The target is a bacterial methylated-DNA-[protein]-cysteine S-methyltransferase DNA binding domain-containing protein.

Target sequence: MDFSNGESGKGIFETILDVVRSIPCGHVATYGQIAEKVGTPNARLVGYALSGVNSRYDDVPWHRVINRLGKISVRPSGGMYLQKELLISEGIRFDSEGRVDLEKYGWCVSL

Starting minibinder: MSRLERLRAEFRRKYEEFLRVMRRIARTDPRLARGNMRDMQFLMQEAKEAKTEEDKEEVLEAAIAEMEEVIRRAR

Here is the predicted structure of the unmutated complex.
Amino acid sequence: MDFSNGESGKGIFETILDVVRSIPCGHVATYGQIAEKVGTPNARLVGYALSGVNSRYDDVPWHRVINRLGKISVRPSGGMYLQKELLISEGIRFDSEGRVDLEKYGWCVSL
Amino acid sequence: MSRLERLRAEFRRKYEEFLRVMRRIARTDPRLARGNMRDMQFLMQEAKEAKTEEDKEEVLEAAIAEMEEVIRRAR
């Protein structure tokens, strides 16, 4: 699948985005889970790939990726409030400490 | 030499090797070479736009590590 102007490139960022697209509605995955699925030891790349996603990548559910504590990460674009609203609209609940229950909502995918 | 200066020097050296590997990969898998180049260009821009030296160092470290991984896989 092509992410820009009809040209395609095949690198780690496109691989990350493909895995993120696979997260079903109503579920979440951690940055580490995405890194494991793509086979990179460098989980920071997941964050960089998602920071490059904006409104022009409306087919990537970036909002479904959260940190290992079950919390929304601060984004440079200031999208933290929007991310929470999107997750709530999908039926995900946050506890009193702002955490998502990863056992209940986690993307549980066999290898 | 500051940590940032050291990381910049390391990045430049690794980038030369990365480009050689990308030219080799492009002969048989041009989409992979293009994707790797695009990803690295994005990381270089992130480093340029970083607001603090610490943030810039983190991006450079991630970029160097990714180039090392790409080079290793190409062997």

All structures and binding effects here are computed, and none has been tested in an experiment.

The first mutant is V70A, which trims a valine on the binder's third helix that has no steady contact with the target. It is predicted to be severely damaging. No reliable bound arrangement emerges, and the starting contacts do not explain why.

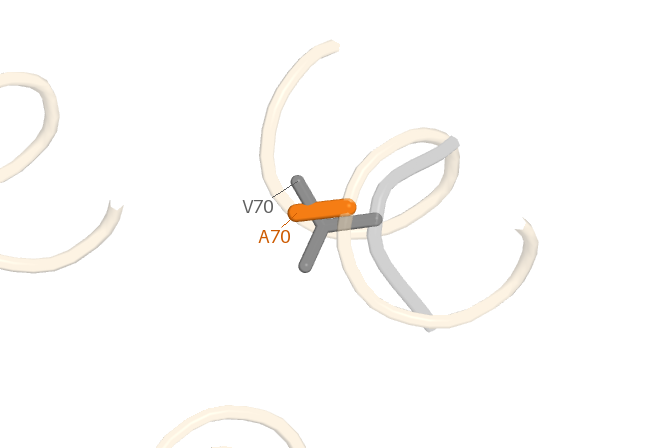
V70A overlaid on the earlier design's pose, with the old side chain gray and the new one orange; target residues, blue in other close-ups, are too distant to appear. These views use one predicted model apiece and draw its polar contacts as dashes; some don't hold up in repeat predictions, and the text doesn't count them.

R73T replaces a helix 3 arginine that hydrogen bonds to the backbone of target G39. This mutant comes out far behind in the prediction. The binder cannot be placed with confidence, perhaps because threonine is short and, being branched near the backbone, poorly suited to a helix.

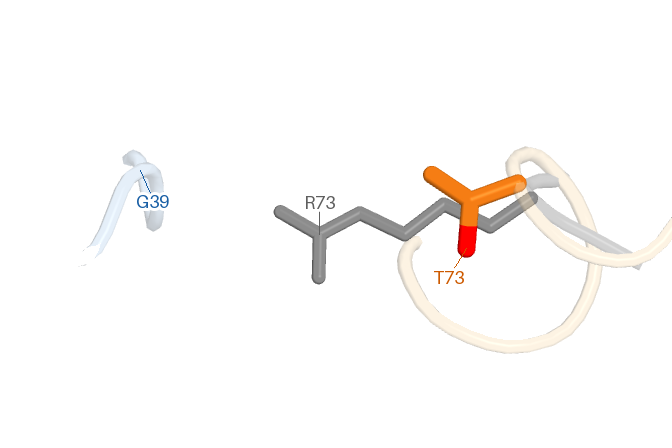
R73T beside target G39.

K14R+E46K+E58D changes one residue in each helix. Binder K14 has no consistent partner, E46 grazes target S51, and E58 grazes target R44 and Y48. The combination is predicted to be advantageous and becomes the best design so far. K46 now hydrogen bonds to target S51 and the binder's D39 settles against target I12, while R14 and D58 behave much like their predecessors. The new contacts may help, though no single edit can take the credit.

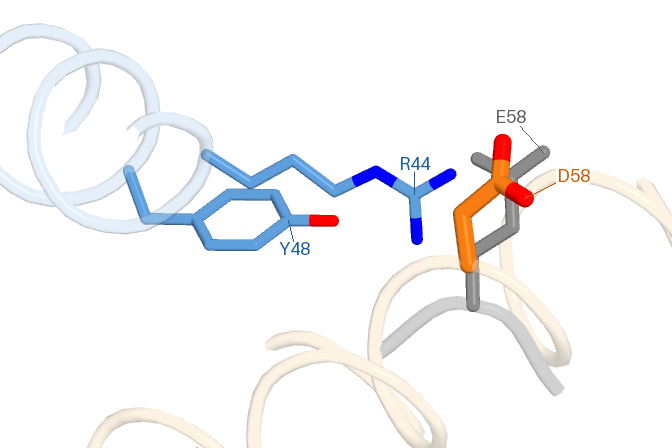
E58D with target R44 and Y48.

Building on that design, E66M+R73M+R75Q replaces a glutamate lying against target I12 and L45, the arginine bonded to target G39, and an uninvolved terminal arginine. Predicted binding gets a large boost, and all three edits are kept. M66 covers the same two hydrophobic residues, plausibly without the cost of burying a charge, and M73 brushes target I12.

Elsewhere, binder N36 and R38 gain hydrogen bonds to the backbone of target I12 and K10, respectively, and A62 takes over from L43 against target L45. The bond from K46 to target S51 disappears. Arginine is evidently dispensable at position 73, so threonine's earlier trouble probably goes beyond a lost hydrogen bond.

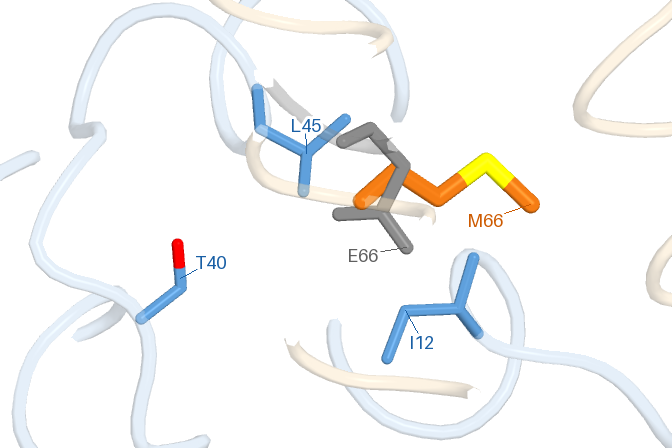
E66M among target I12, T40 and L45.

In D39T+D58Y+M66W, all three original residues are engaged. D39 hydrogen bonds to the backbone of target I12 and F13, D58 now forms a salt bridge with target R44, and M66 covers target I12 and L45. The mutant is predicted to diminish binding sharply. It yields no dependable complex, which could reflect lost polar pairings, crowding by two aromatic rings, or both.

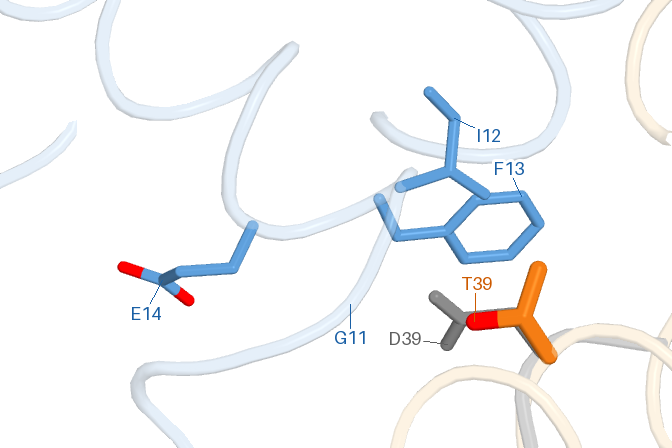
D39T superimposed on the earlier pose, with target G11, I12, F13 and E14.

Q41R alters a helix 2 glutamine that has no regular partner on the target. The edit is predicted to be tolerated, with no real gain, and is not kept. The arginine reaches the backbone of target F3, but a hydrogen bond to a possibly mobile chain end may be worth little.

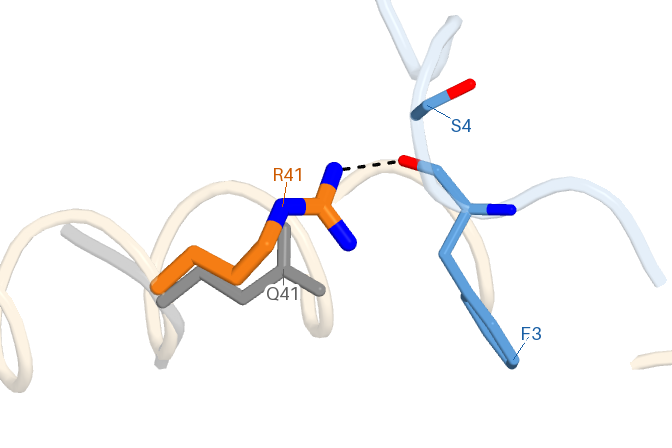
Q41R near target F3 and S4.

G35A adds a methyl group where helix 2 skims target K10 and G11. The prediction puts it far behind the best design so far. Alanine makes only glancing contact with that loop, but its neighbors suffer: binder D29 trades its salt bridge with target K10 for a hydrogen bond to target S8, L32 leaves target K10, and N36 loses its bond to target I12. Glycine probably permits a closeness that even a methyl disturbs.

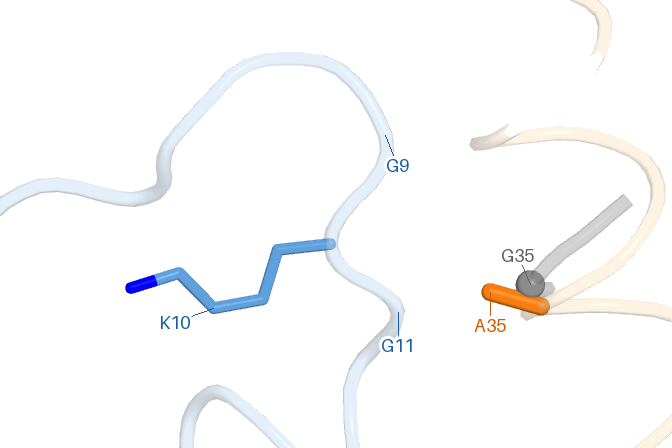
G35A alongside target G9, K10 and G11.

K46M+E61M+R72M swaps out three charged residues that lightly touch the target: K46 at S51, E61 at N42, and R72 at V38 and G39. Together the edits are predicted to be very damaging. No convincing binding mode remains. Such faint contacts hardly explain the loss, and the three effects cannot be separated.

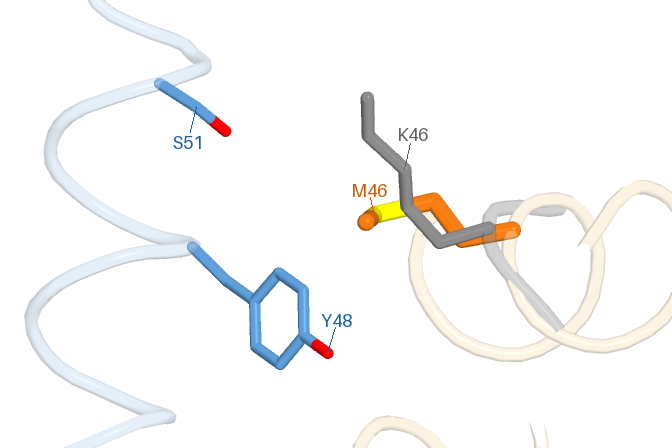
K46M mapped onto the earlier pose, with target Y48 and S51.

Q41W puts a large aromatic ring in place of the unengaged helix 2 glutamine. It comes out about level in the prediction, so glutamine stays. Tryptophan finds no lasting contact either, suggesting that this position has little say in the interface.

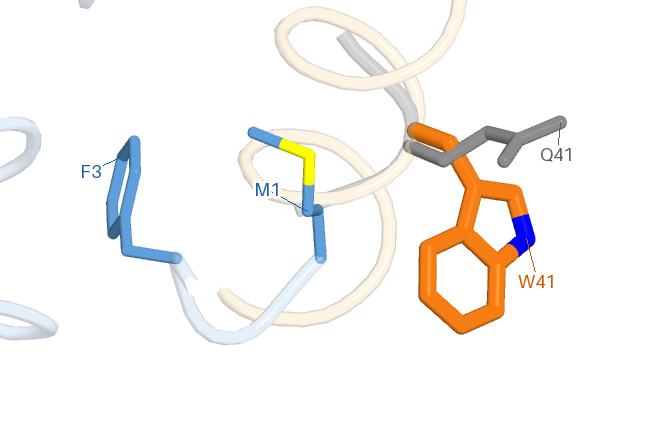
Q41W with target M1 and F3.

L32A+D39E+V70A shortens a leucine resting on target K10 and a valine that by now rests on target I12, and lengthens the aspartate bonded to the backbone of target I12 and F13. Predicted binding is greatly diminished. Both alanines keep only faint contact, and the binder shifts. E39 hydrogen bonds along the target backbone from G11 to E14, yet binder D29 and R38 lose their links to target K10, and F42 leaves target F13. The extra hydrogen bonds apparently cannot make up for the disturbed fit.

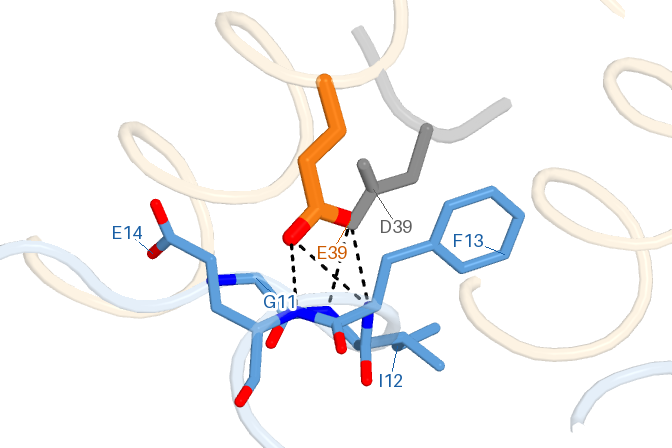
D39E facing target G11, I12, F13 and E14.

N36W+D39R+L43I changes the two helix 2 residues bonded to the backbone of target I12, plus a leucine against target F13 and Y48. This mutant falls behind by a wide margin in the prediction. The binder docks differently, with W36 on target F13, I43 on target Y48, and R39 against target Y48, A49 and G52. Target I12 and F13 begin a helix, where exposed backbone NH groups generally welcome a carboxylate, so reversing the charge at binder position 39 may remove an anchor.

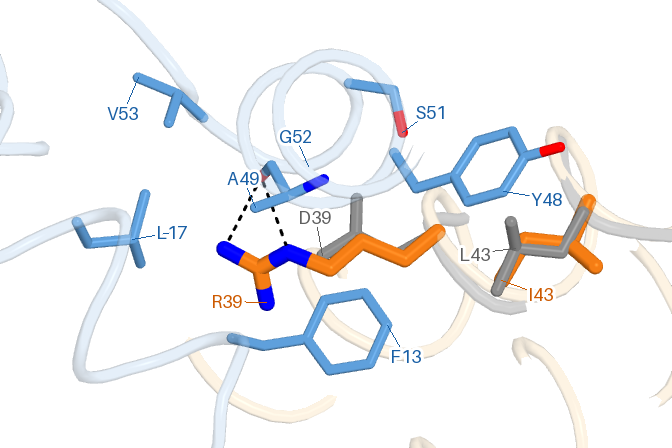
D39R and L43I, with the old binder overlaid on the new pose, near target residues including F13, Y48, A49 and G52.

With R34S+N36H+E61H, the asparagine bonded to target I12 is replaced along with R34 and E61, which brush target N5 and N42, respectively. The set is predicted to be damaging. S34 has no steady partner, and H36 only grazes target G11 and I12. H61 leans on target R44 and helix 3 gains other contacts, but binder D29, L32 and R38 all lose their interactions with target K10. The losses around that loop seem to outweigh the gains.

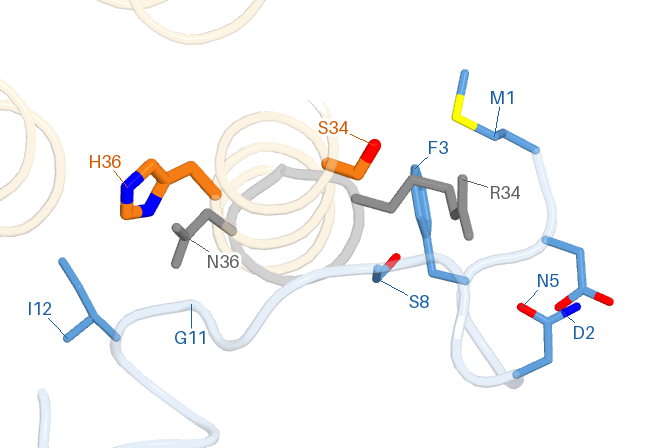
N36H and R34S with target residues including N5, S8, G11 and I12.

N36D+D58L+A62T edits the same asparagine, the aspartate paired with target R44, and an alanine tucked against target L45 and Y48. A steep drop in binding is predicted. The binder's placement becomes uncertain, and possible causes include a new negative charge near its own D39, the missing salt bridge, and crowding at position 62.

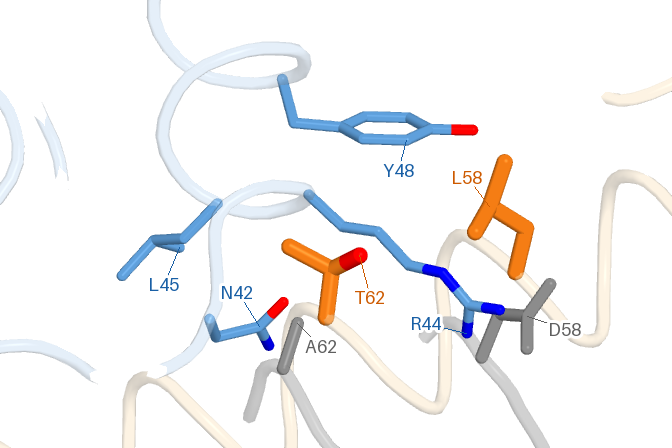
A62T and D58L beside target N42, R44, L45 and Y48.

E69L replaces a helix 3 glutamate that lies against target G39. It comes out ahead in the prediction and becomes the best design so far. Leucine contacts target I12, V38, G39 and T40, and binder R72 gains a hydrogen bond to the backbone of target G39. Binder D39 keeps its hydrogen bonds, though it no longer presses on target I12. This gain belongs to one edit, which likely extends the hydrophobic patch formed by binder M66, V70 and M73.

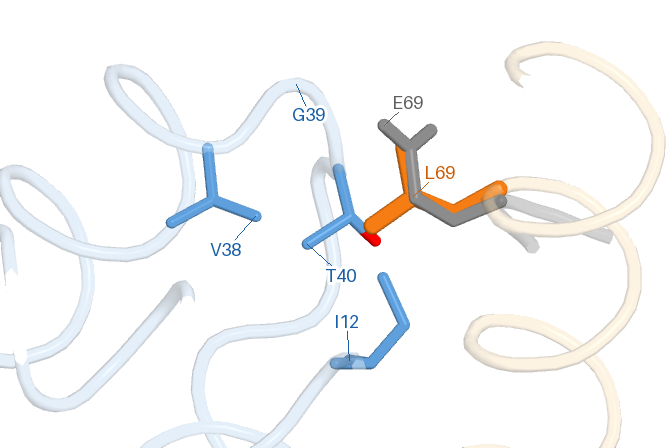
E69L among target I12, V38, G39 and T40.

M73L exchanges a methionine in that patch, now resting on target I12, for another helix-friendly hydrophobic residue. Predicted binding is essentially unchanged, and methionine is retained. Leucine touches target I12 more lightly, while binder R31 picks up a salt bridge with target E7. The position appears to allow some variation in shape.

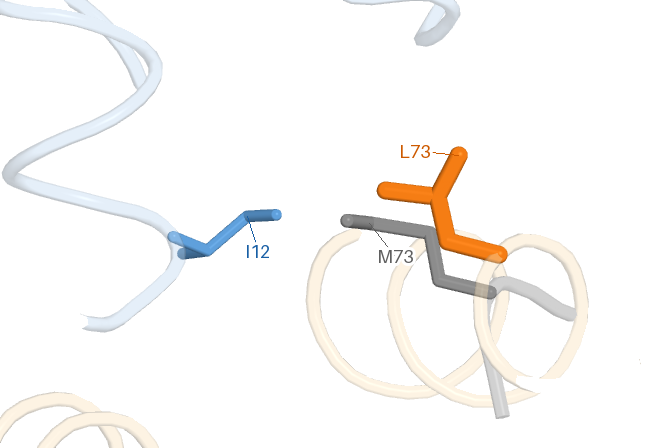
M73L next to target I12.

F42Q+M66W+L69Y alters three hydrophobic contacts: F42 on target F13 and Y48, M66 on target I12 and L45, and L69 on target I12 and V38 through T40. The result is predicted to be highly damaging. No trustworthy complex is obtained. Glutamine may sacrifice aromatic packing, and the larger rings may not fit around target I12.

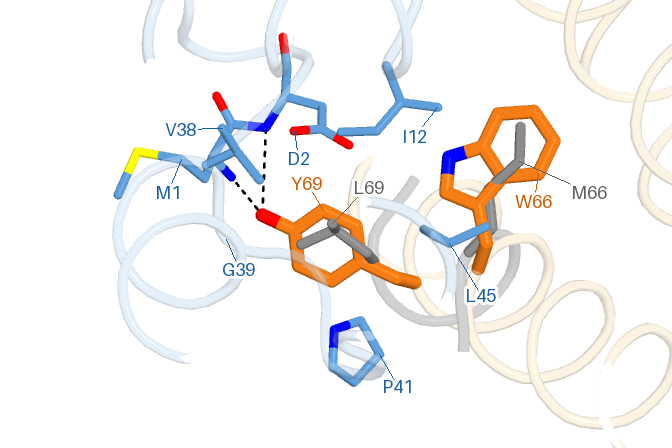
L69Y and M66W with target residues including I12, V38, G39 and L45.

R31N shortens a helix 2 arginine that only skims target K10. The change is predicted to be tolerated but offers no advantage, and is not adopted. Asparagine makes the same light contact, so the position probably contributes little.

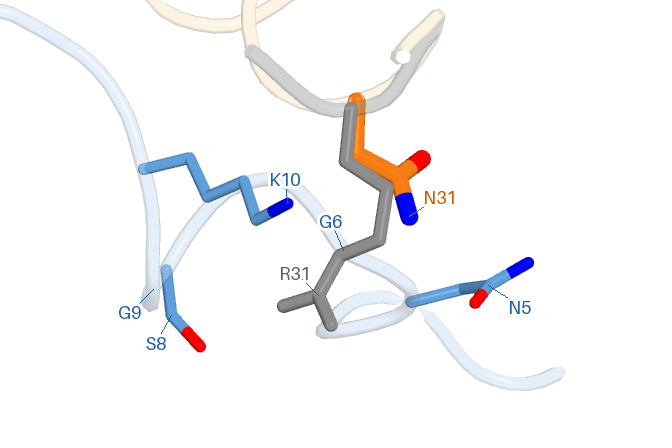
R31N near target N5, G6, S8, G9 and K10.

The best design overall carries K14R+E46K+E58D+E66M+E69L+R73M+R75Q. It comes out far ahead of the start in the prediction, with a confidently modeled interface.

Final sequence: MSRLERLRAEFRRRYEEFLRVMRRIARTDPRLARGNMRDMQFLMQKAKEAKTEEDKEDVLEAAIAMMELVIRMAQ

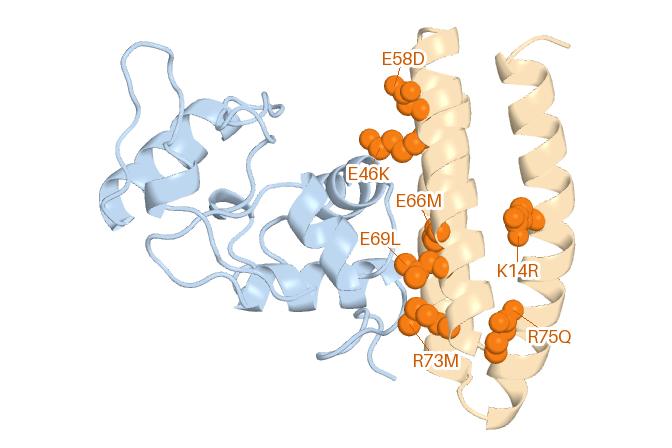
The final complex, with the target pale blue, the binder pale orange, and side chains that differ from the start as orange spheres.

For this target, the predictions favor a binder that surrounds target I12 with medium-sized hydrophobic side chains. Binder M66, L69, V70 and M73 do this, with leucine in place of glutamate at 69 the one gain traced to a single edit. Beside them, aromatic F42 and aliphatic L43 cover target F13 and Y48, V59 meets target Y48, and the small A62 and A65 fit against target L45 and N42, respectively.

The favored polar contacts are binder D39 and N36 on the target backbone around I12, R72 on the backbone of target G39, and the acidic D29 and D58 opposite target K10 and R44. Near the target's K10 loop, the predictions also favor keeping binder L32 and especially G35. Binder positions 31 and 41 accept the substitutions tried, and 73 accepts leucine.

The single edits to avoid are alanine at 35 or 70 and threonine at 73. Replacing N36 or D39, putting large rings at 66 or 69, and stripping several charges from the rim also look unfavorable, although that evidence comes only from combined edits.